A tryptophan followed directly by a proline, at the point where a loop gives way to a helix, was the most distinctive feature of the site studied here. The target was a HEPN domain-containing protein from Verrucomicrobiota, and the binder was an antibody Fv made of a VH and a VL domain. No structure or binding result described below was measured; all were computed by models.

Target sequence: MFFAASDMEGIQTLAAKQMSYWMCQSKLAEALEKILKAELIRLGWLLEKTHDLQRLGGELQARGSDLAATVRPLCNALAEVYFSHRYPGFDLEEENWPELDGWVAQIAVLLTTVQGRLPPVVSE

Starting design: VH: QVQLKQSGAELVRPGASVKLSCKASGYTLTVHFDNWLKKRPGQGLEWIARILAQVDMLYYNENFKDKATLTAEKSSSNVYMQLSSLTSEDSAVYFCARTILELLGGKFYESVVWGTGTTVTVSS VL: DIVMTQSQKFMSTSGGDRVSITCKTSQNVYNSVAWFQQKPGQSPKLLIYSASNRHTGVSDRFTGSGSGTEFIFTISYAQSEDLADYFCHQYSLGSSTFGAGTKLELK

Here is the predicted structure of the unmutated complex.
Amino acid sequence: MFFAASDMEGIQTLAAKQMSYWMCQSKLAEALEKILKAELIRLGWLLEKTHDLQRLGGELQARGSDLAATVRPLCNALAEVYFSHRYPGFDLEEENWPELDGWVAQIAVLLTTVQGRLPPVVSE
Amino acid sequence: QVQLKQSGAELVRPGASVKLSCKASGYTLTVHFDNWLKKRPGQGLEWIARILAQVDMLYYNENFKDKATLTAEKSSSNVYMQLSSLTSEDSAVYFCARTILELLGGKFYESVVWGTGTTVTVSS
Amino acid sequence: DIVMTQSQKFMSTSGGDRVSITCKTSQNVYNSVAWFQQKPGQSPKLLIYSASNRHTGVSDRFTGSGSGTEFIFTISYAQSEDLADYFCHQYSLGSSTFGAGTKLELK
């Protein structure tokens, strides 16, 4: 979670300057993955090595999370972005900064929400 | 149904400040922005600023950044706009508008809920 | 910052004709433009989002087109229930601006 928060800080700075669009998109998907994994672990999910956003969204729904209705559409849409980035003929879509701004807002609010649900870090 | 209730009309002297309020009732939204706009007779709506209070994200129209200051209560139920150093050019009806960030067909859009408007008259 | 200009304050229809309303922006807003219909005493109704996508339940008589700095909203066969104010809206994280509106009237 601290790494997702740090990534979001960087993304917001770059997006405000409209810089590095494709890197921002990729980091937003990574941030969503980290946020979902944190919520799933809180719900008893055993950490898995996966980048499949649609699967993570499905796991959230299967566990009856109150976030599932909000998150499933985000997972579906960002999974398509991952697909576009991995296949050169599909990942040459034009930059759309207002669309990226929508992703920034959604993921920033989701991050704050999930952070508020996590137990504090315990130090010895 | 979401309703935005705005504070009452203001009659103020040049050079003074005024603080306008907007309260949402009957609705709780996942991701929403509270916007302020200015309407003068014979002119279009001018967007002043917006706030996403959940994560303290503030955005100002460059033309208003020295004129307007937005604040929100922690609950996000009340949003305020202070207008400073008032002149006759600030006489207008001021609207708050809540825009709700929604995702449909993989694309973001903002639906809008309008406040009732607050008339500010600057006279000497 | 971003100015949305609707060139006509009023448009007239005799019914059954095609009506087109143009919205020009002072800066590139990509496809992040919506079109709203507002009738007296009612909240604005979203018709078109992302420049060309019809919102759920909106008649296919309403279409939107354009990108960048010029956007067109079209009613392909104007009907009496279409008499209303129509305005464009651009949306982004740091800006949410509206056109002044175009009132569709009977000739």

Residues were numbered sequentially along each chain, not by an antibody scheme. The tryptophan was W97 and the proline P98. Around them lay polar and acidic residues (N96, E99, D101) and a smoother helical surface that included A105, A108 and V109. In the starting design, the first parent, VL Y30 lay against N96 and P98, while VH V31, L52 and V55 covered the smoother surface.

The first candidate combined VH L101N/G106L in CDR-H3 with VL Y30M in CDR-L1. In the parent, VH L101 rested on the target's G102 and Q106, VH G106 only grazed E99, and VL Y30 covered N96 and P98. Following these changes, the target was predicted to be bound far worse than by the parent, which was retained. N101 made a backbone hydrogen bond to Q106 and L106 met A77, but M30 merely brushed E95. Losing the aromatic ring beside N96 and P98 may have contributed, though the three changes were not separated.

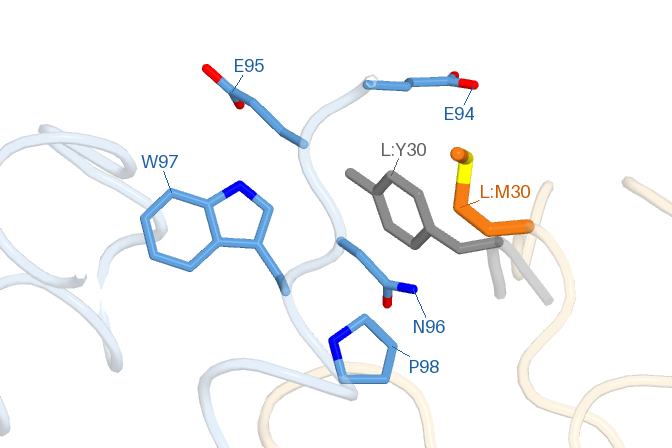
Close-up of VL Y30M near target residues E94, E95, N96, W97 and P98, with the old side chain in gray, the new one in orange and the target in blue. These views use one predicted model apiece and draw its polar contacts as dashes; the discussion ignores those that don't recur across predictions.

The next candidate carried VH L104P, in CDR-H3, where the leucine had no lasting contact with the target. With the parent as the baseline, L104P was predicted to raise affinity for the target, and it became the new parent. P104 did not touch the target either, but the pose shifted. VH F33 now met A105, V55 reached T112 and M57 reached Q12, while L101, L103 and F108 gave up contacts with Q106, L74 and W103 respectively. Proline restricts the backbone, so the benefit was probably indirect.

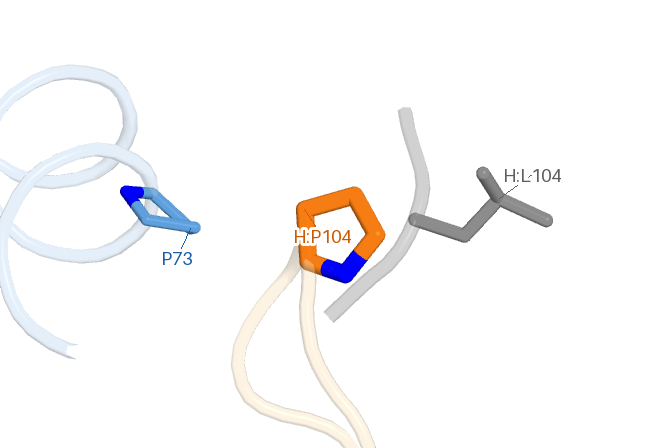
Close-up of VH L104P, with target residue P73 drawn.

VH D34I replaced a charged residue of CDR-H1 that made no lasting contact with the target. According to the prediction, D34I made the binder worse at holding the target, and the parent stood. I34 made no contact of its own. VH L29 gained L67, T113 and a backbone hydrogen bond to Q106, but V31 lost V109, VL L93 lost A15, and the side chain of VH Y59 lost its hydrogen bond to the backbone of Q12. Exchanging a charge for a greasy side chain may have disturbed the loop from within.

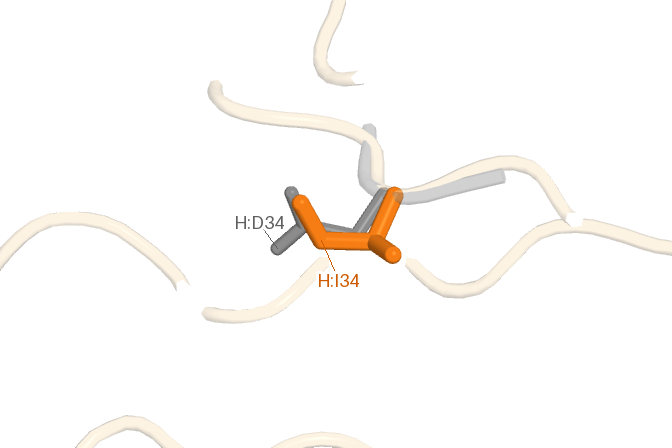
Close-up of VH D34I, with no target residue close enough to be drawn.

A triple candidate joined VH F33E/L101F to VL N31Q. In the parent, VH F33 sat on the target's A105, VH L101 lightly touched G102, A105 and Q106, and VL N31 did the same to N96 and P98. Following these changes, the target was predicted to be bound far worse than by the parent, which was kept. The model gave no trustworthy placement for the variant, so its contacts could not be read. A negative charge in place of F33 would be expected to suit A105 poorly, but the individual effects remained unknown.

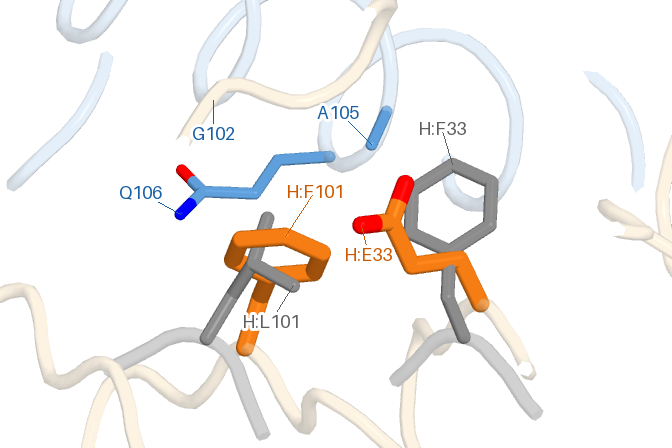
Close-up of VH F33E/L101F, the variant laid onto the earlier design's pose, with target residues G102, A105 and Q106 drawn.

VH F108A trimmed an aromatic residue of CDR-H3 that skimmed the target's P98 and G102. With the parent as the baseline, F108A was predicted to lower affinity for the target by a large margin, and the parent was unchanged. A108 had no lasting contact. VH L103 gained L74 and VL Y30 gained N96, but VH V55 lost T112 and Y59 lost both Q12 and A16. Because this change was made alone, the loss could be assigned to it, and the missing bulk of the phenylalanine was the likely cause.

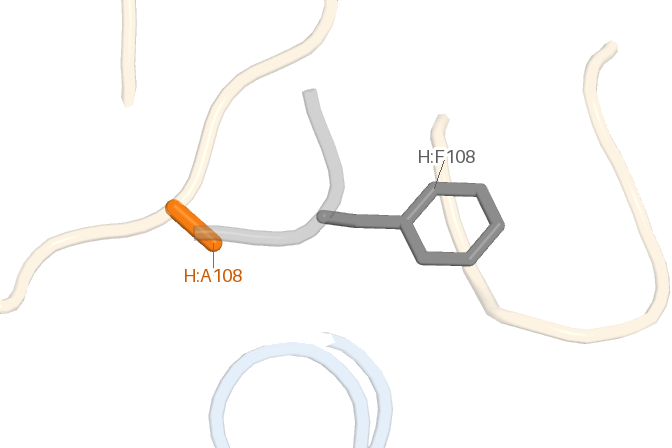
Close-up of VH F108A, the old binder laid onto the new pose, with no target residue close enough to be drawn.

VH I100P also fell in CDR-H3, at a residue without lasting target contact. According to the prediction, I100P made the binder far worse at holding the target, and the parent remained. P100 stayed clear of the target while the pose moved. VH M57 met A105, VL Y30 met N96 and VL S92 met P98, but VH V31 lost A105 and Y59 again lost Q12 and A16. Proline's rigidity probably suited this point of the loop less well than position 104.

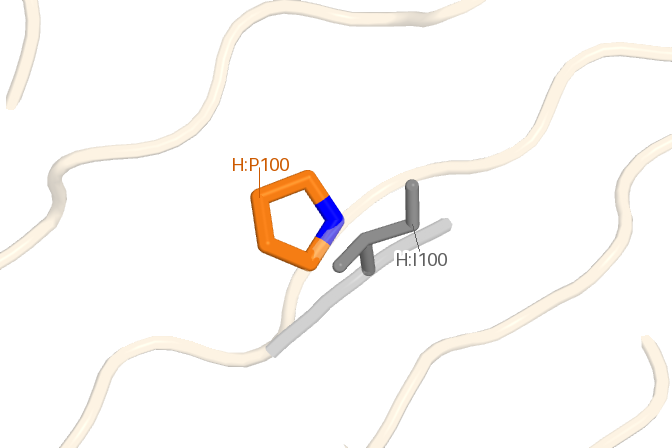
Close-up of VH I100P, with no target residue close enough to be drawn.

Another candidate paired VH M57K/F108L with VL L93M. VH M57 had touched the target's Q12, and F108 had skimmed P98 and G102. VL L93, in CDR-L3, had covered A15, A16, D101 and V104 and formed a backbone hydrogen bond to D101. Following these changes, the target was predicted to be bound worse than by the parent, which was retained. K57 lost its contact, L108 met E99 and G102, and M93 kept D101 and gained A105 but lost the hydrogen bond. VH Y59 also lost Q12 and A16. The poorer fit of M93 may have mattered, but the three effects were mixed.

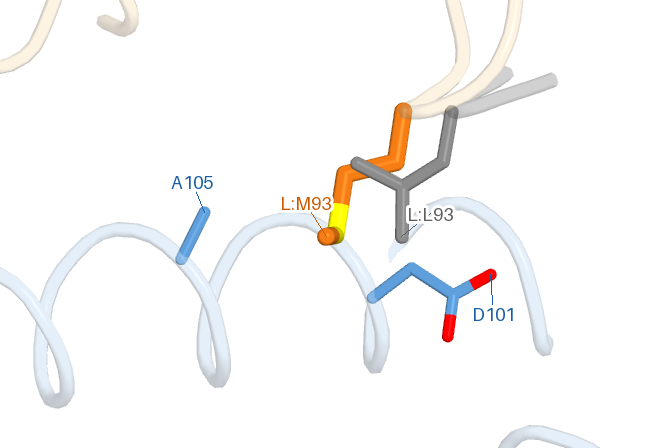
Close-up of VL L93M, the old binder laid onto the new pose, with target residues D101 and A105 drawn.

VH F33Y/L52M was then tried with VL L93R. F33 had rested on the target's A105, L52 on A105 and V109, and L93 on the patch just described. With the parent as the baseline, this set was predicted to lower affinity for the target by a large margin, and the parent stood. Y33 had no lasting contact, M52 kept both of its partners, and R93 reached only Q18. A charged arginine was probably a poor replacement for leucine beside A15, A16 and V104, though it was not tested alone.

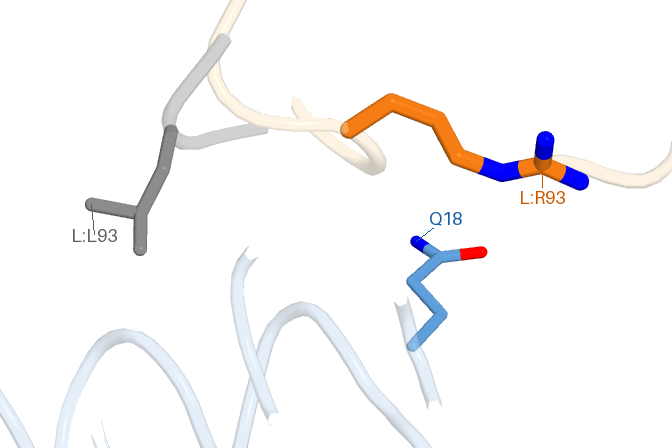
Close-up of VL L93R, the old binder laid onto the new pose, with target residue Q18 drawn.

VH F33Y returned in F33Y/Q54P/E102Y. F33 had again sat on the target's A105, Q54 had lightly touched V109 and T112, and E102 had made no lasting contact. According to the prediction, the set made the binder worse at holding the target, and the parent was kept. Y33 grazed D101 and A105, P54 settled on V109, and Y102 brushed Q106. M57 lost Q12, and Y59 lost Q12 and A16. The added hydroxyl of Y33 may have suited A105 less well, but the result belonged to all three changes.

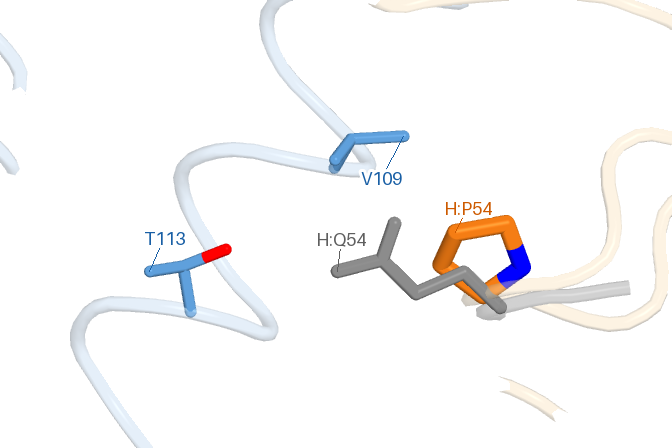
Close-up of VH Q54P, with target residues V109 and T113 drawn.

VH T30N/H32Y, both in CDR-H1, was combined with VL Y91F in CDR-L3. None of the three original residues had lasting contact with the target. Following these changes, the target was predicted to be bound better than by the parent, and the candidate became the new parent. The new residues did not touch the target either; the one recorded gain was VL Y30 meeting N96. The contacts did not explain the improvement or show which change produced it.

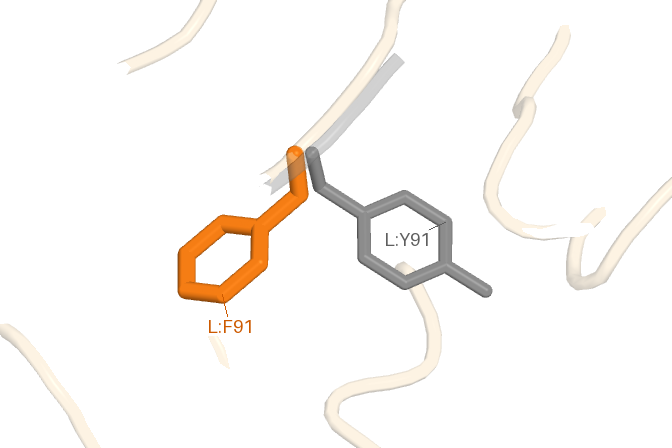
Close-up of VL Y91F, with no target residue close enough to be drawn.

VH A53V enlarged a small CDR-H2 residue that lay out of contact with the target. With the parent as the baseline, A53V was predicted to keep affinity for the target at about the same level, and the parent was left as it was. V53 made no lasting contact, which fitted a modest change in size away from the interface.

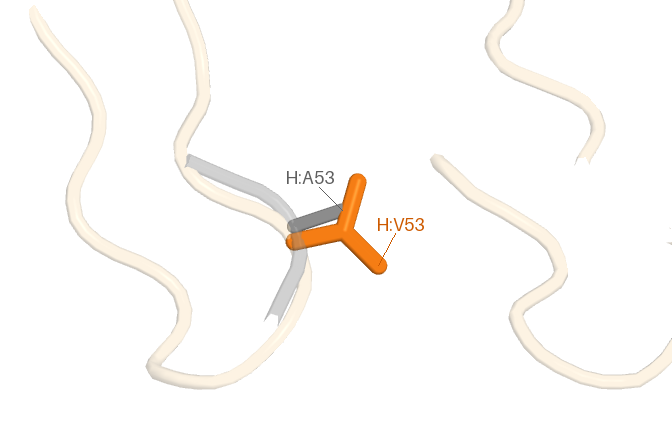
Close-up of VH A53V, with no target residue close enough to be drawn.

VL G94P altered a CDR-L3 glycine that just touched the target's A16. According to the prediction, G94P made the binder far worse at holding the target, and the parent remained. P94 brushed D101 instead, VL L93 lost A15, and VH Y59 lost Q12 and A16. Replacing flexible glycine with rigid proline probably disturbed the loop.

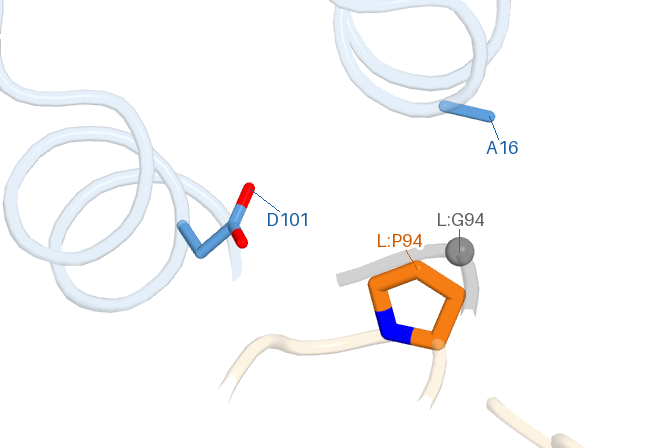
Close-up of VL G94P, with target residues A16 and D101 drawn.

VH F108I was joined to VL Y30F/G94S. F108 had rested on the target's G102, Y30 on N96, W97 and P98, and G94 lightly on A16. Following these changes, the target was predicted to be bound worse than by the parent, which was kept. I108 touched G102 and W103, and the side chain of S94 formed a hydrogen bond to the backbone of A16. F30, however, moved to Q18, E95 and W97, while VH Y59 lost its hydrogen bond to Q12. Without its hydroxyl, the ring at position 30 may have suited polar N96 less well, though the changes were not separated.

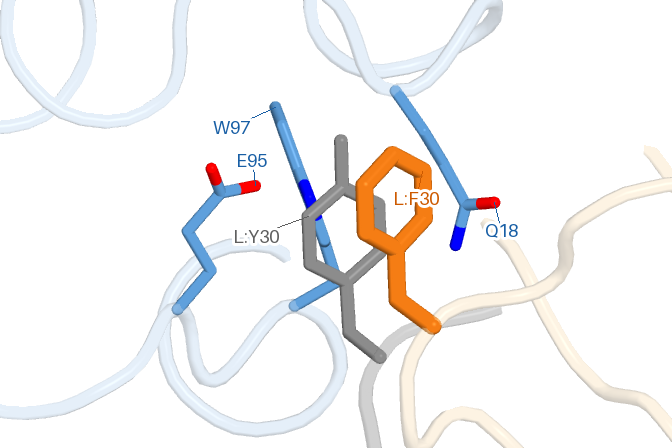
Close-up of VL Y30F, the old binder laid onto the new pose, with target residues Q18, E95 and W97 drawn.

The last candidate set VH V55T beside VL Y30N/G94W. V55 had covered the target's A108, V109 and T112, Y30 had covered N96, W97 and P98, and G94 had grazed A16. With the parent as the baseline, this set was predicted to lower affinity for the target, and the parent stood. T55 kept only V109 and N30 only N96. W94 gained Q12, A15 and A16, but VL L93 lost A15 and VH Y59 lost Q12 and A16. The bulk of W94 may have crowded its neighbours, although the other two changes also cost contacts.

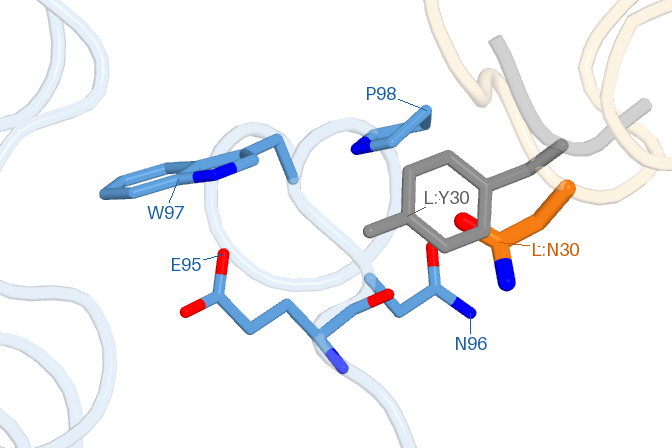
Close-up of VL Y30N, with target residues E95, N96, W97 and P98 drawn.

The best design was therefore the start with VH L104P, then VH T30N/H32Y and VL Y91F. It was predicted to bind far better than the start.

Final design: VH: QVQLKQSGAELVRPGASVKLSCKASGYTLNVYFDNWLKKRPGQGLEWIARILAQVDMLYYNENFKDKATLTAEKSSSNVYMQLSSLTSEDSAVYFCARTILELPGGKFYESVVWGTGTTVTVSS VL: DIVMTQSQKFMSTSGGDRVSITCKTSQNVYNSVAWFQQKPGQSPKLLIYSASNRHTGVSDRFTGSGSGTEFIFTISYAQSEDLADYFCHQFSLGSSTFGAGTKLELK

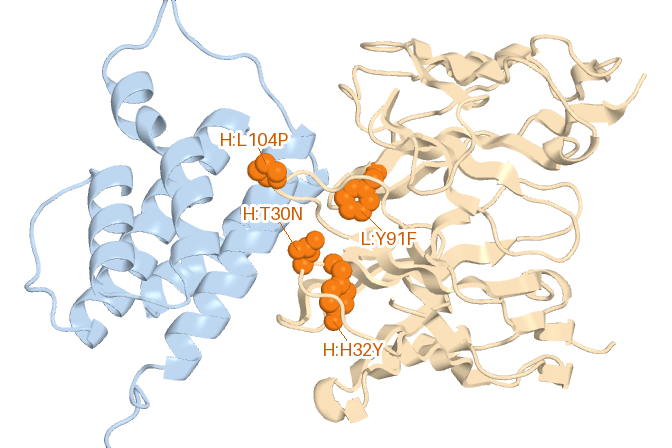
The whole final complex, with the target in pale blue, the binder in pale orange and the side chains that differ from the start as orange spheres.

Taken together, the predictions favored a binder that met this target with fitted nonpolar and aromatic side chains. On VH, V31, L52 and V55 covered the surface around A105, A108 and V109. Position 108 called for a large aromatic residue: alanine alone was far worse, and leucine and isoleucine appeared only in sets that did worse. At VL position 30, tyrosine covered N96, W97 and P98, and the sets that replaced it with methionine, phenylalanine or asparagine all lost ground. VL L93 suited the patch formed by A15, A16, D101 and V104; its methionine and arginine variants also fared worse, but always in company.

VH Y59 was never changed, yet its contacts with Q12 or A16 were lost in many of the weaker candidates, which made them worth preserving. The predictions advised against placing proline at VH position 100 or VL position 94, although it helped at VH position 104, so its effect depended on its place in the loop. They also advised keeping VH D34, despite its lack of target contact. Charge at VH position 33 or VL position 93 looked unpromising, with the caution that neither was tested alone. Finally, the improvements came from residues that did not touch the target, so positions behind the interface also deserved attention.